Substitutions in an antibody Fv designed against a cytochrome b5 domain

The target is a cytochrome b5 heme-binding domain-containing protein from Tylenchomorpha: MSLGVPSTVKSETGRVKVALAPDRSLMAWVRLSESEDLASQKLMSVDDEELKQHNRIEDCWIVLFGMVYDVTRYLEFHPGGVDEIMQVAGGDGTRLFQEEHGWVNYQNMLKSCIVGPYRKSS

The starting Fv, numbered sequentially along each chain, is: VH: EVQLVESGGGLVKPGGSLRLSCAASGFTFSDSMMSWVRQTPEKRLEWVATIFPDGDLTYFPDSVQGRFTISRDNAKNSLYLQMNSLRAEDTAVYYCARFKIEDSELIYDSWGQGTTVTVSS VL: DIVMTQTPLSLSVTPGQPASISCKSSQSLLGANGDNALNWYLQKPGQSPQLLIYLASELASGVPDRFSGSGSGTDFTLKISRVEAEDVGVYYCLQTRYIPLTFGGGTKVEIK

Computed backbone of the complex, before any changes:
């Protein structure tokens, strides 16, 4: 029941989006994230109004432990599939992450995806 | 009364290193975001670094990324800026500033008096 | 990086007369919540900067009401309705929406 470190390519859903890269493994994600800055923008703070505008497959932000991540490019590498993340798109996914993952080094996995710190309204 | 006192400035040659300190008092330091902001000889203000309250998140502009490190010691109410590989363009007065939220907006509500760094051959 | 452009670069003002300073950003500072992430600071001679205005138009505590701020999106204005001797210094705008944080180049206000 865990999304752990991705180790294999997800063939049916992830493969539809792959043009030149047959591999959706952890190593492929690490190479991509180390080679590019994947966040669409970098903000000093992100409130709920800003966050909820990014709730689509082509523009997907989530909150994990008080930090907002632009996971748009990560979706196709996610071993639990795109639909799992889309449950919390534009919102706080911390609880879902805790329930699905016993331990994952998300800080290193998503370092290139950081948008900014989350400031929950009221 | 909030007080921020910078120290550690001086003259250093290009390629050298310097460590700045900021002693804080009059507020709960461990709850505050802190920044370094510098003022060039031309009087331009430039953001240099921000550190979050528990030290786990830091931000820098590209101009200093990889050369400067910001850190804090909450037990000592102290903020630090380690500057390596210094260049002439790093010459400035360096301010320690408290960066806080007011009405959901980020502001610099308190600034120290600054410490001067001169990078010259 | 967001470029903040202030005009004019300097003002020489007769005491009691109004002053107006423009700050333009290269991208909108208007957040999804309708607030503009723009501050105005004054640095008096020999002093550190001090906050005058935040959210483009809100006066900071202790700031006289002869100061006002307006604008939205990319165009912002600081006004002083009647300049006094204590208002001399350099005025800076700061955008706090995007990383890196960027200041305007400053506007020097002098009394003539």
């Amino acid at each position: 029941m865990s999304l752990g470190v991705p180790s294999t390519v997800k063939s049916e859903t992830g493969r539809v989006k792959v043009a030149l890269a047959p591999d959706r493994s952890l190593m492929a994600w690490v190479r991509l994230s180390e080679s590019e800055d994947l966040a669409s923008q970098k903000l000093m703070s992100v409130d709920d109004e800003e966050l909820k505008q990014h709730n689509r497959i082509e523009d997907c932000w989530i909150v994990l432990f008080g930090m907002v991540y632009d996971v748009t490019r990560y979706l196709e590498f996610h071993p639990g599939g795109v639909d799992e993340i889309m449950q919390v798109a534009g919102g706080d996914g911390t609880r879902l992450f805790q329930e699905e993952h016993g331990w994952v080094n998300y800080q290193n996995m998503l370092k290139s995806c950081i948008v900014g710190p989350y400031r929950k309204s009221s | 009364e909030v007080q921020l006192v910078e120290s550690g400035g001086g003259l250093v040659k290009p390629g050298g290193s310097l460590r700045l300190s900021c002693a804080a008092s009059g507020f709960t330091f461990s709850d505050s975001m802190m920044s370094w902001v510098r003022q060039t000889p031309e009087k331009r203000l430039e953001w240099v670094a921000t550190i979050f309250p528990d030290g786990d998140l830091t931000y820098f502009p590209d101009s200093v990324q990889g050369r400067f490190t910001i850190s804090r010691d909450n037990a000592k109410n102290s903020l630090y800026l380690q500057m390596n590989s210094l260049r002439a363009e790093d010459t400035a007065v360096y301010y320690c500033a408290r960066f806080k939220i007011e009405d959901s907006e980020l502001i610099y509500d308190s600034w120290g008096q600054g410490t001067t760094v001169t990078v010259s051959s | 990086d967001i470029v903040m452009t202030q005009t004019p670069l300097s003002l020489s003002v007769t005491p009691g007369q109004p002053a107006s300073i423009s700050c333009k950003s290269s991208q909108s500072l208007l957040g999804a919540n309708g607030d503009n992430a723009l501050n105005w600071y004054l640095q008096k001679p020999g002093q550190s900067p001090q906050l005058l205005i935040y959210l483009a138009s809100e006066l900071a505590s202790g700031v006289p009401d002869r100061f006002s701020g307006s604008g939205s999106g990319t165009d912002f204005t600081l006004k002083i309705s009647r300049v006094e001797a204590e208002d001399v210094g350099v005025y800076y705008c700061l955008q706090t929406r995007y990383i890196p944080l960027t200041f305007g180049g400053g506007t020097k206000v002098e009394i003539k």

All structures, and the effect of every substitution, are inferred by computation rather than measured.

The first step combines heavy-chain F52G and F99L. Phe52, in CDR-H2, rests on target Pro117, and Phe99, in CDR-H3, on target Met44. The predicted effect on binding is unfavorable, and the starting design remains the template. No reliable complex emerges, perhaps because both substitutions remove nonpolar surface.

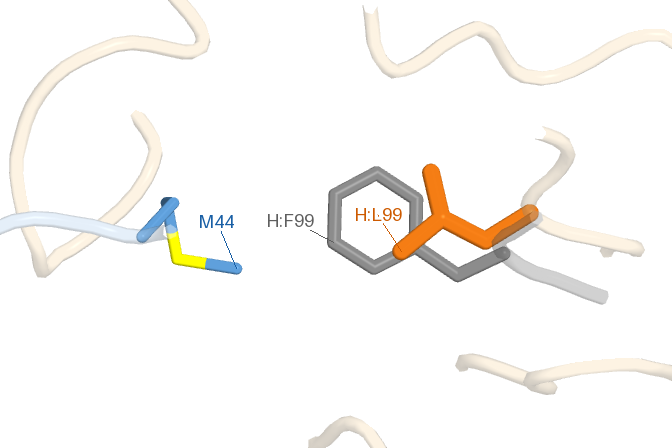
Heavy-chain F99L beside target Met44, with the old side chain gray, the new one orange and target residues blue. Here and below, any dashes link polar atoms that lie close in one sampled model; the discussion ignores those that don't recur across predictions.

Step two makes light-chain G31H and A32R in CDR-L1. Gly31 grazes target Glu50, while Ala32 lies against target Glu49 and Glu50 and hydrogen-bonds to the latter through its backbone. The pair is predicted to disfavor binding strongly and is dropped. Arginine might seem suited to these acidic neighbors, but the model finds no dependable placement, leaving the loss unexplained.

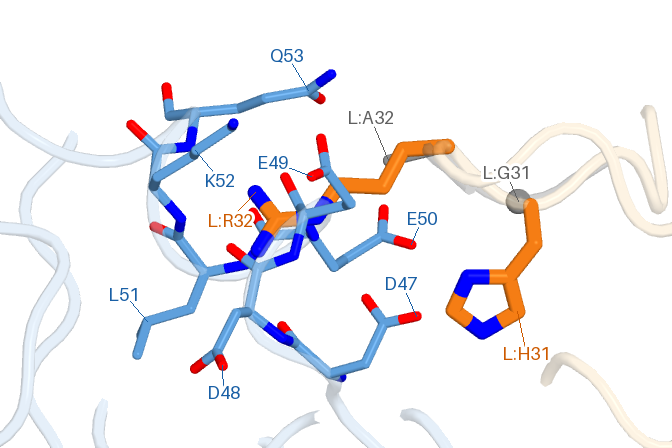
Light-chain G31H and A32R overlaid on the template's pose, near target Asp47 through Gln53.

Step three joins heavy-chain L57I to light-chain N33A and R97W. Leu57 touches target Met67, and Asn33 hydrogen-bonds to target Asp47 and touches Glu49. Arg97, in CDR-L3, meets three target residues: Leu43 by packing, Met44 by a backbone hydrogen bond and Glu50 by a salt bridge. Predicted association deteriorates sharply, so the template stays. The binding geometry is uncertain, but removing two polar partners of the acidic patch is a plausible cause.

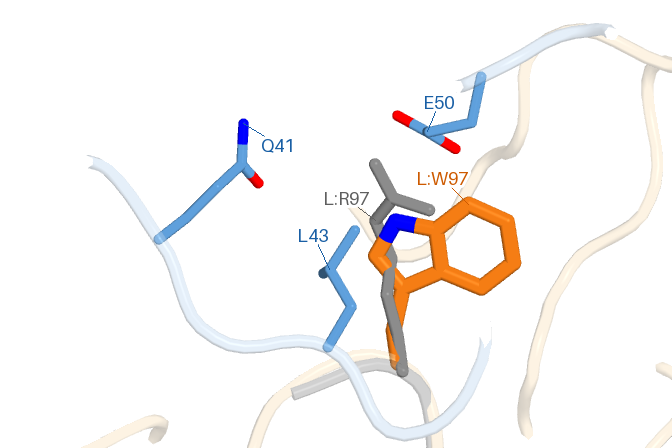
Light-chain R97W overlaid on the template's pose, near target Gln41, Leu43 and Glu50.

Step four makes heavy-chain M33E with light-chain R97M and L101R. Met33 brushes target Met44, Leu101 presses on it, and Arg97 pairs with target Glu50. The computed verdict is strongly unfavorable, and none is kept. No trustworthy pose is found. Placing charges around a nonpolar methionine is probably costly, and the salt bridge is also forfeited.

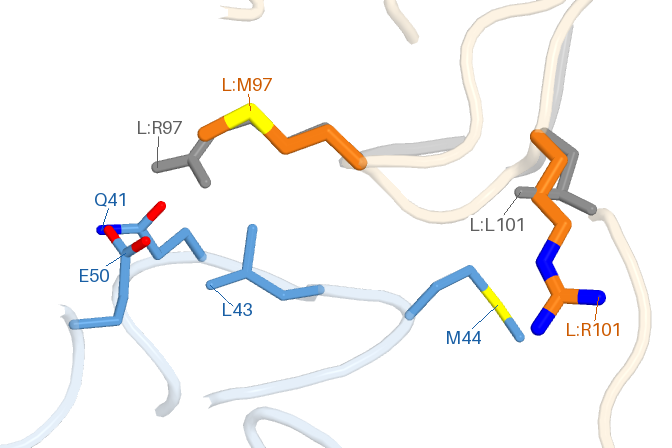
Light-chain R97M and L101R overlaid on the template's pose, near target Gln41, Leu43, Met44 and Glu50.

Step five makes light-chain A32N, N33H and R97W, replacing residues that together engage target Asp47, Glu49 and Glu50. The set strongly disfavors predicted binding and is discarded. The complex is too uncertain to assign blame, although this step shares with step three the loss of both Asn33 and Arg97.

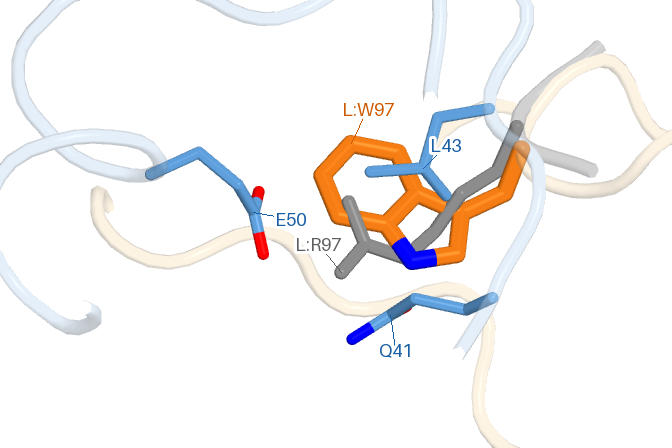
Light-chain R97W superimposed on the template's pose, beside target Gln41, Leu43 and Glu50.

Step six pairs heavy-chain Y59N with light-chain R97G. Tyr59 lies on target Pro117, and Arg97 on target Leu43 and Glu50. Modelled association falls steeply, leaving the template unchanged. No convincing arrangement results, possibly because two large contacting side chains shrink at once.

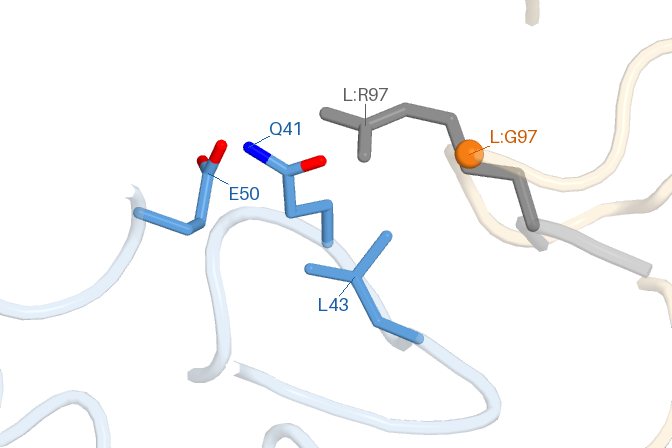
Light-chain R97G near target Gln41, Leu43 and Glu50.

Step seven combines heavy-chain Y59G, removing the ring on target Pro117, with light-chain I99V. Ile99 lies along target Lys42, Leu43 and Met44, with a backbone hydrogen bond to Lys42. The prediction is unfavorable, and the pair is rejected. Val99 preserves these contacts, whereas Gly59 makes no lasting contact and the binder shifts. The missing tyrosine is therefore the likelier cause.

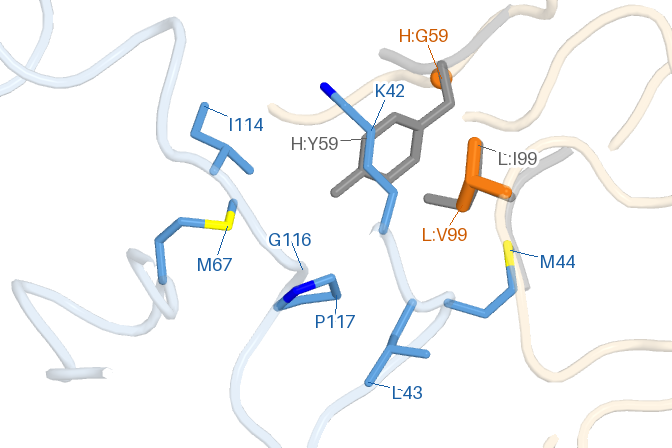
Heavy-chain Y59G and light-chain I99V, with target Lys42 through Met44, Met67, Ile114, Gly116 and Pro117.

Step eight makes light-chain N33S and Y98H. Asn33 hydrogen-bonds to target Asp47, and Tyr98 leans on target Leu43. These substitutions are expected to disfavor binding and are not retained. Ser33 only skims Asp47 and Glu49, His98 only skims Lys42 and Leu43, and heavy-chain Ile101 loses target Arg119. The shorter side chains apparently reach their partners poorly.

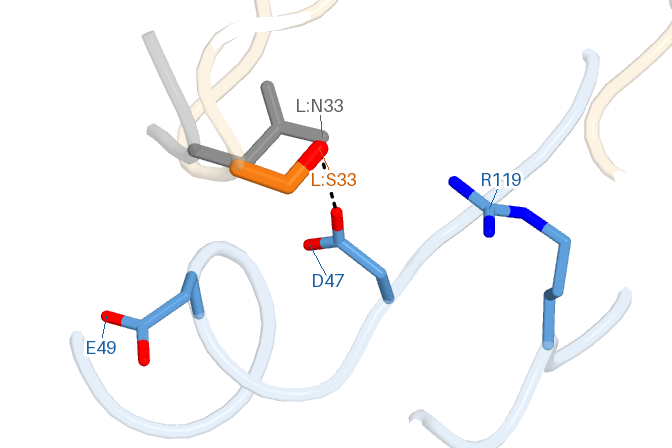
Light-chain N33S with target Asp47, Glu49 and Arg119.

Step nine makes light-chain A32H and I99V. Ala32 sits against target Glu49 and Glu50, and Ile99 against target Lys42 through Met44. Predicted association improves greatly, and this variant becomes the template. His32 extends its reach to Gln53 on the same target helix. Val99 keeps its packing but not its backbone hydrogen bond. Heavy-chain Trp47, Thr50 and Phe52 close on Met44, while light-chain Arg97 and Tyr98 release Leu43 and Arg97 loses its bond to Met44. Histidine probably drives the gain by covering more of the helix, though it is not tested alone. Since arginine and asparagine here belonged to poor variants, its ring shape may matter.

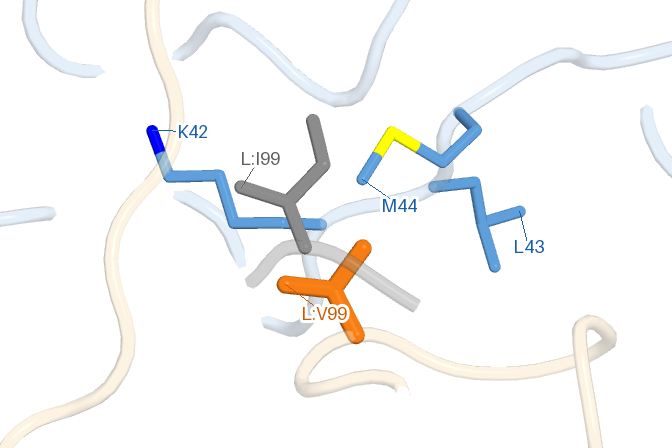
Light-chain I99V against target Lys42, Leu43 and Met44.

Step ten makes light-chain T96P and the reversion V99I. Thr96 has no consistent target contact, and Val99 lies along target Lys42 through Met44. The computed effect is favorable, and both enter the template. Pro96 only grazes Met44, but the backbone hydrogen bonds from light-chain Ile99 to Lys42 and Arg97 to Met44 return, as does Tyr98's contact with Leu43. Heavy-chain Leu57 trades target Pro117 for Ile114, and Trp47 and Phe52 leave Met44. Proline may stiffen CDR-L3 in a useful shape, although the restored isoleucine could contribute as much.

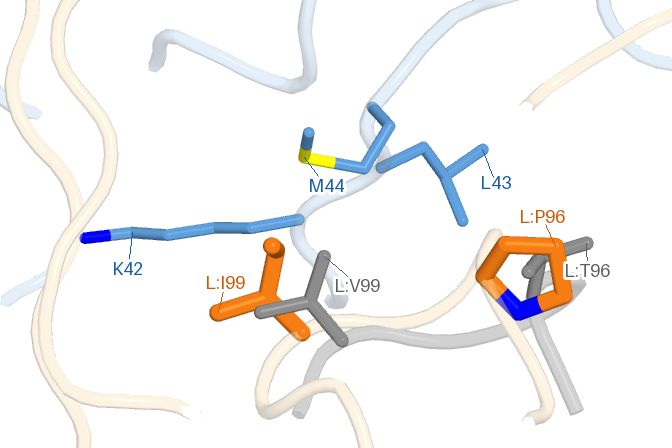
Light-chain T96P and V99I beside target Lys42, Leu43 and Met44.

Step eleven makes light-chain S57D and R97Y. Ser57, in CDR-L2, has no stable target contact, and Arg97 now offers only its backbone hydrogen bond to target Met44. The predicted influence on binding is about neutral, so the template stands. Asp57 remains unengaged. Tyr97 keeps the backbone bond, covers target Leu43 and hydrogen-bonds to the backbone of target Ser45, without evident gain. Arginine may be replaceable here because its salt bridge is already absent.

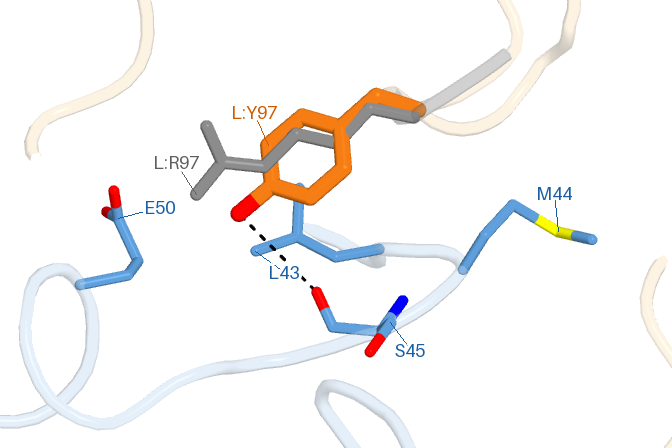
Light-chain R97Y with target Leu43, Met44, Ser45 and Glu50.

Step twelve makes heavy-chain L57E and F99I. Leu57 contacts target Met67 and Ile114, and Phe99 contacts target Met44. Modelled association deteriorates badly, and neither is kept. The pose is unresolved, but a carboxylate probably suits this nonpolar patch poorly, and isoleucine may not fill the space of the ring.

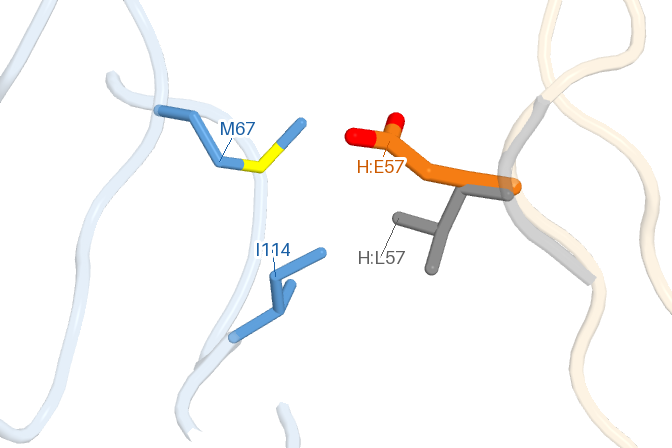
Heavy-chain L57E overlaid on the template's pose, near target Met67 and Ile114.

Step thirteen makes light-chain R97Y and L101M, both at residues that meet target Met44. The prediction is roughly neutral, and the template is retained. Tyr97 repeats its earlier contacts and Met101 stays on Met44, while heavy-chain Tyr59 gains target Leu43 and Thr50 loses Met44. Methionine likely serves because, unlike the arginine of step four, it keeps this site nonpolar.

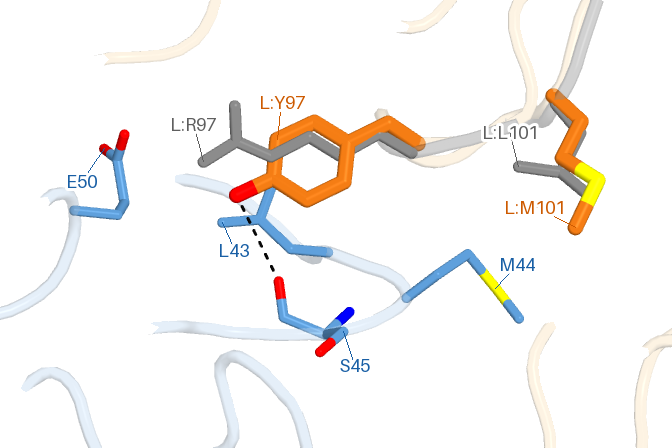
Light-chain R97Y and L101M with target Leu43, Met44, Ser45 and Glu50.

Step fourteen pairs heavy-chain F52L with light-chain P96L. Phe52 rests on target Pro117, and Pro96 lightly touches target Met44. The pair strongly disfavors computed binding and is set aside. Leu52 only brushes target Met67 and Pro117, and Leu96 remains marginal. Heavy-chain Thr50 and Tyr59 lose Met44, and Tyr59 loses its hydrogen bond to the backbone of target Leu43. Either substitution might have loosened this region.

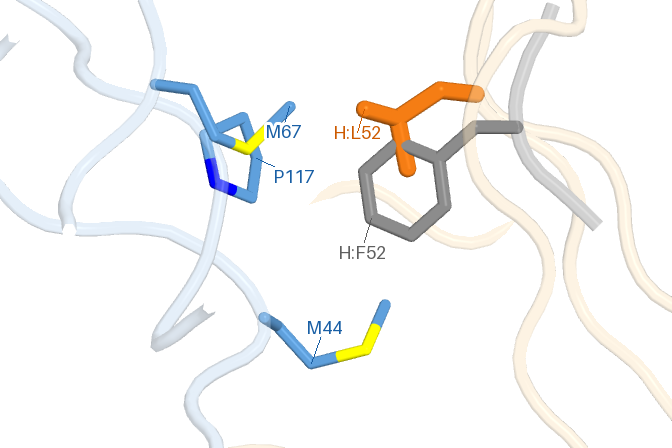
Heavy-chain F52L near target Met44, Met67 and Pro117.

Step fifteen combines heavy-chain F52L with light-chain G31R and R97Y. Phe52 lies on target Pro117, Gly31 has no persistent contact, and Arg97 bonds to target Met44 through the backbone. Predicted association improves, and all three are adopted. Leu52 holds Pro117, which points to P96L as the likelier fault in step fourteen. Tyr97 again engages target Leu43, Met44 and Ser45, and Arg31 forms a salt bridge with target Asp47. Because both earlier R97Y variants were neutral, this bridge plausibly explains the gain, though it is not isolated.

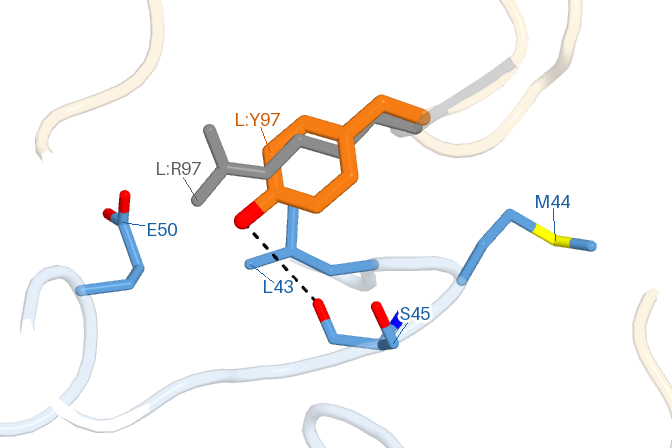
Light-chain R97Y beside target Leu43, Met44, Ser45 and Glu50.

The best design carries heavy-chain F52L and light-chain G31R, A32H, T96P and R97Y. It is predicted, with a confidently modelled interface, to bind far better than the starting Fv: VH: EVQLVESGGGLVKPGGSLRLSCAASGFTFSDSMMSWVRQTPEKRLEWVATILPDGDLTYFPDSVQGRFTISRDNAKNSLYLQMNSLRAEDTAVYYCARFKIEDSELIYDSWGQGTTVTVSS VL: DIVMTQTPLSLSVTPGQPASISCKSSQSLLRHNGDNALNWYLQKPGQSPQLLIYLASELASGVPDRFSGSGSGTDFTLKISRVEAEDVGVYYCLQPYYIPLTFGGGTKVEIK

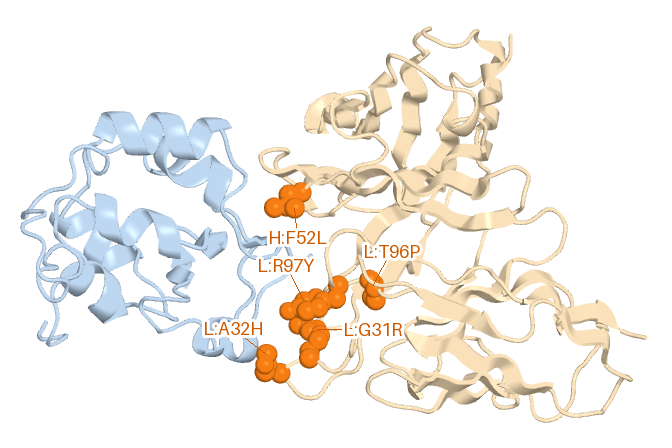
The whole final complex, with the target pale blue, the binder pale orange and side chains that differ from the start as orange spheres.

The predictions favor an uncharged, largely nonpolar enclosure for target Met44, supplied by heavy-chain Met33, Thr50, Tyr59 and Phe99 and light-chain Ile99 and Leu101. They also favor a CDR-L3 that pairs its backbone with target Lys42 and Met44, with proline at 96 and tyrosines at 97 and 98 covering Leu43, although arginine at 97 fares similarly. Target Asp47, Glu49, Glu50 and Gln53 suit the polar trio of light-chain Arg31, His32 and Asn33. Target Met67, Ile114 and Pro117 suit nonpolar residues at heavy-chain 52 and 57, while heavy-chain Ile101 rests on target Arg119.

The predictions argue against charges beside the nonpolar patches, against shrinking heavy-chain Tyr59 or Phe99 or light-chain Asn33, and against assuming that any arginine near an acid will help. Every substitution was tested in combination, so these preferences for individual positions remain inferences.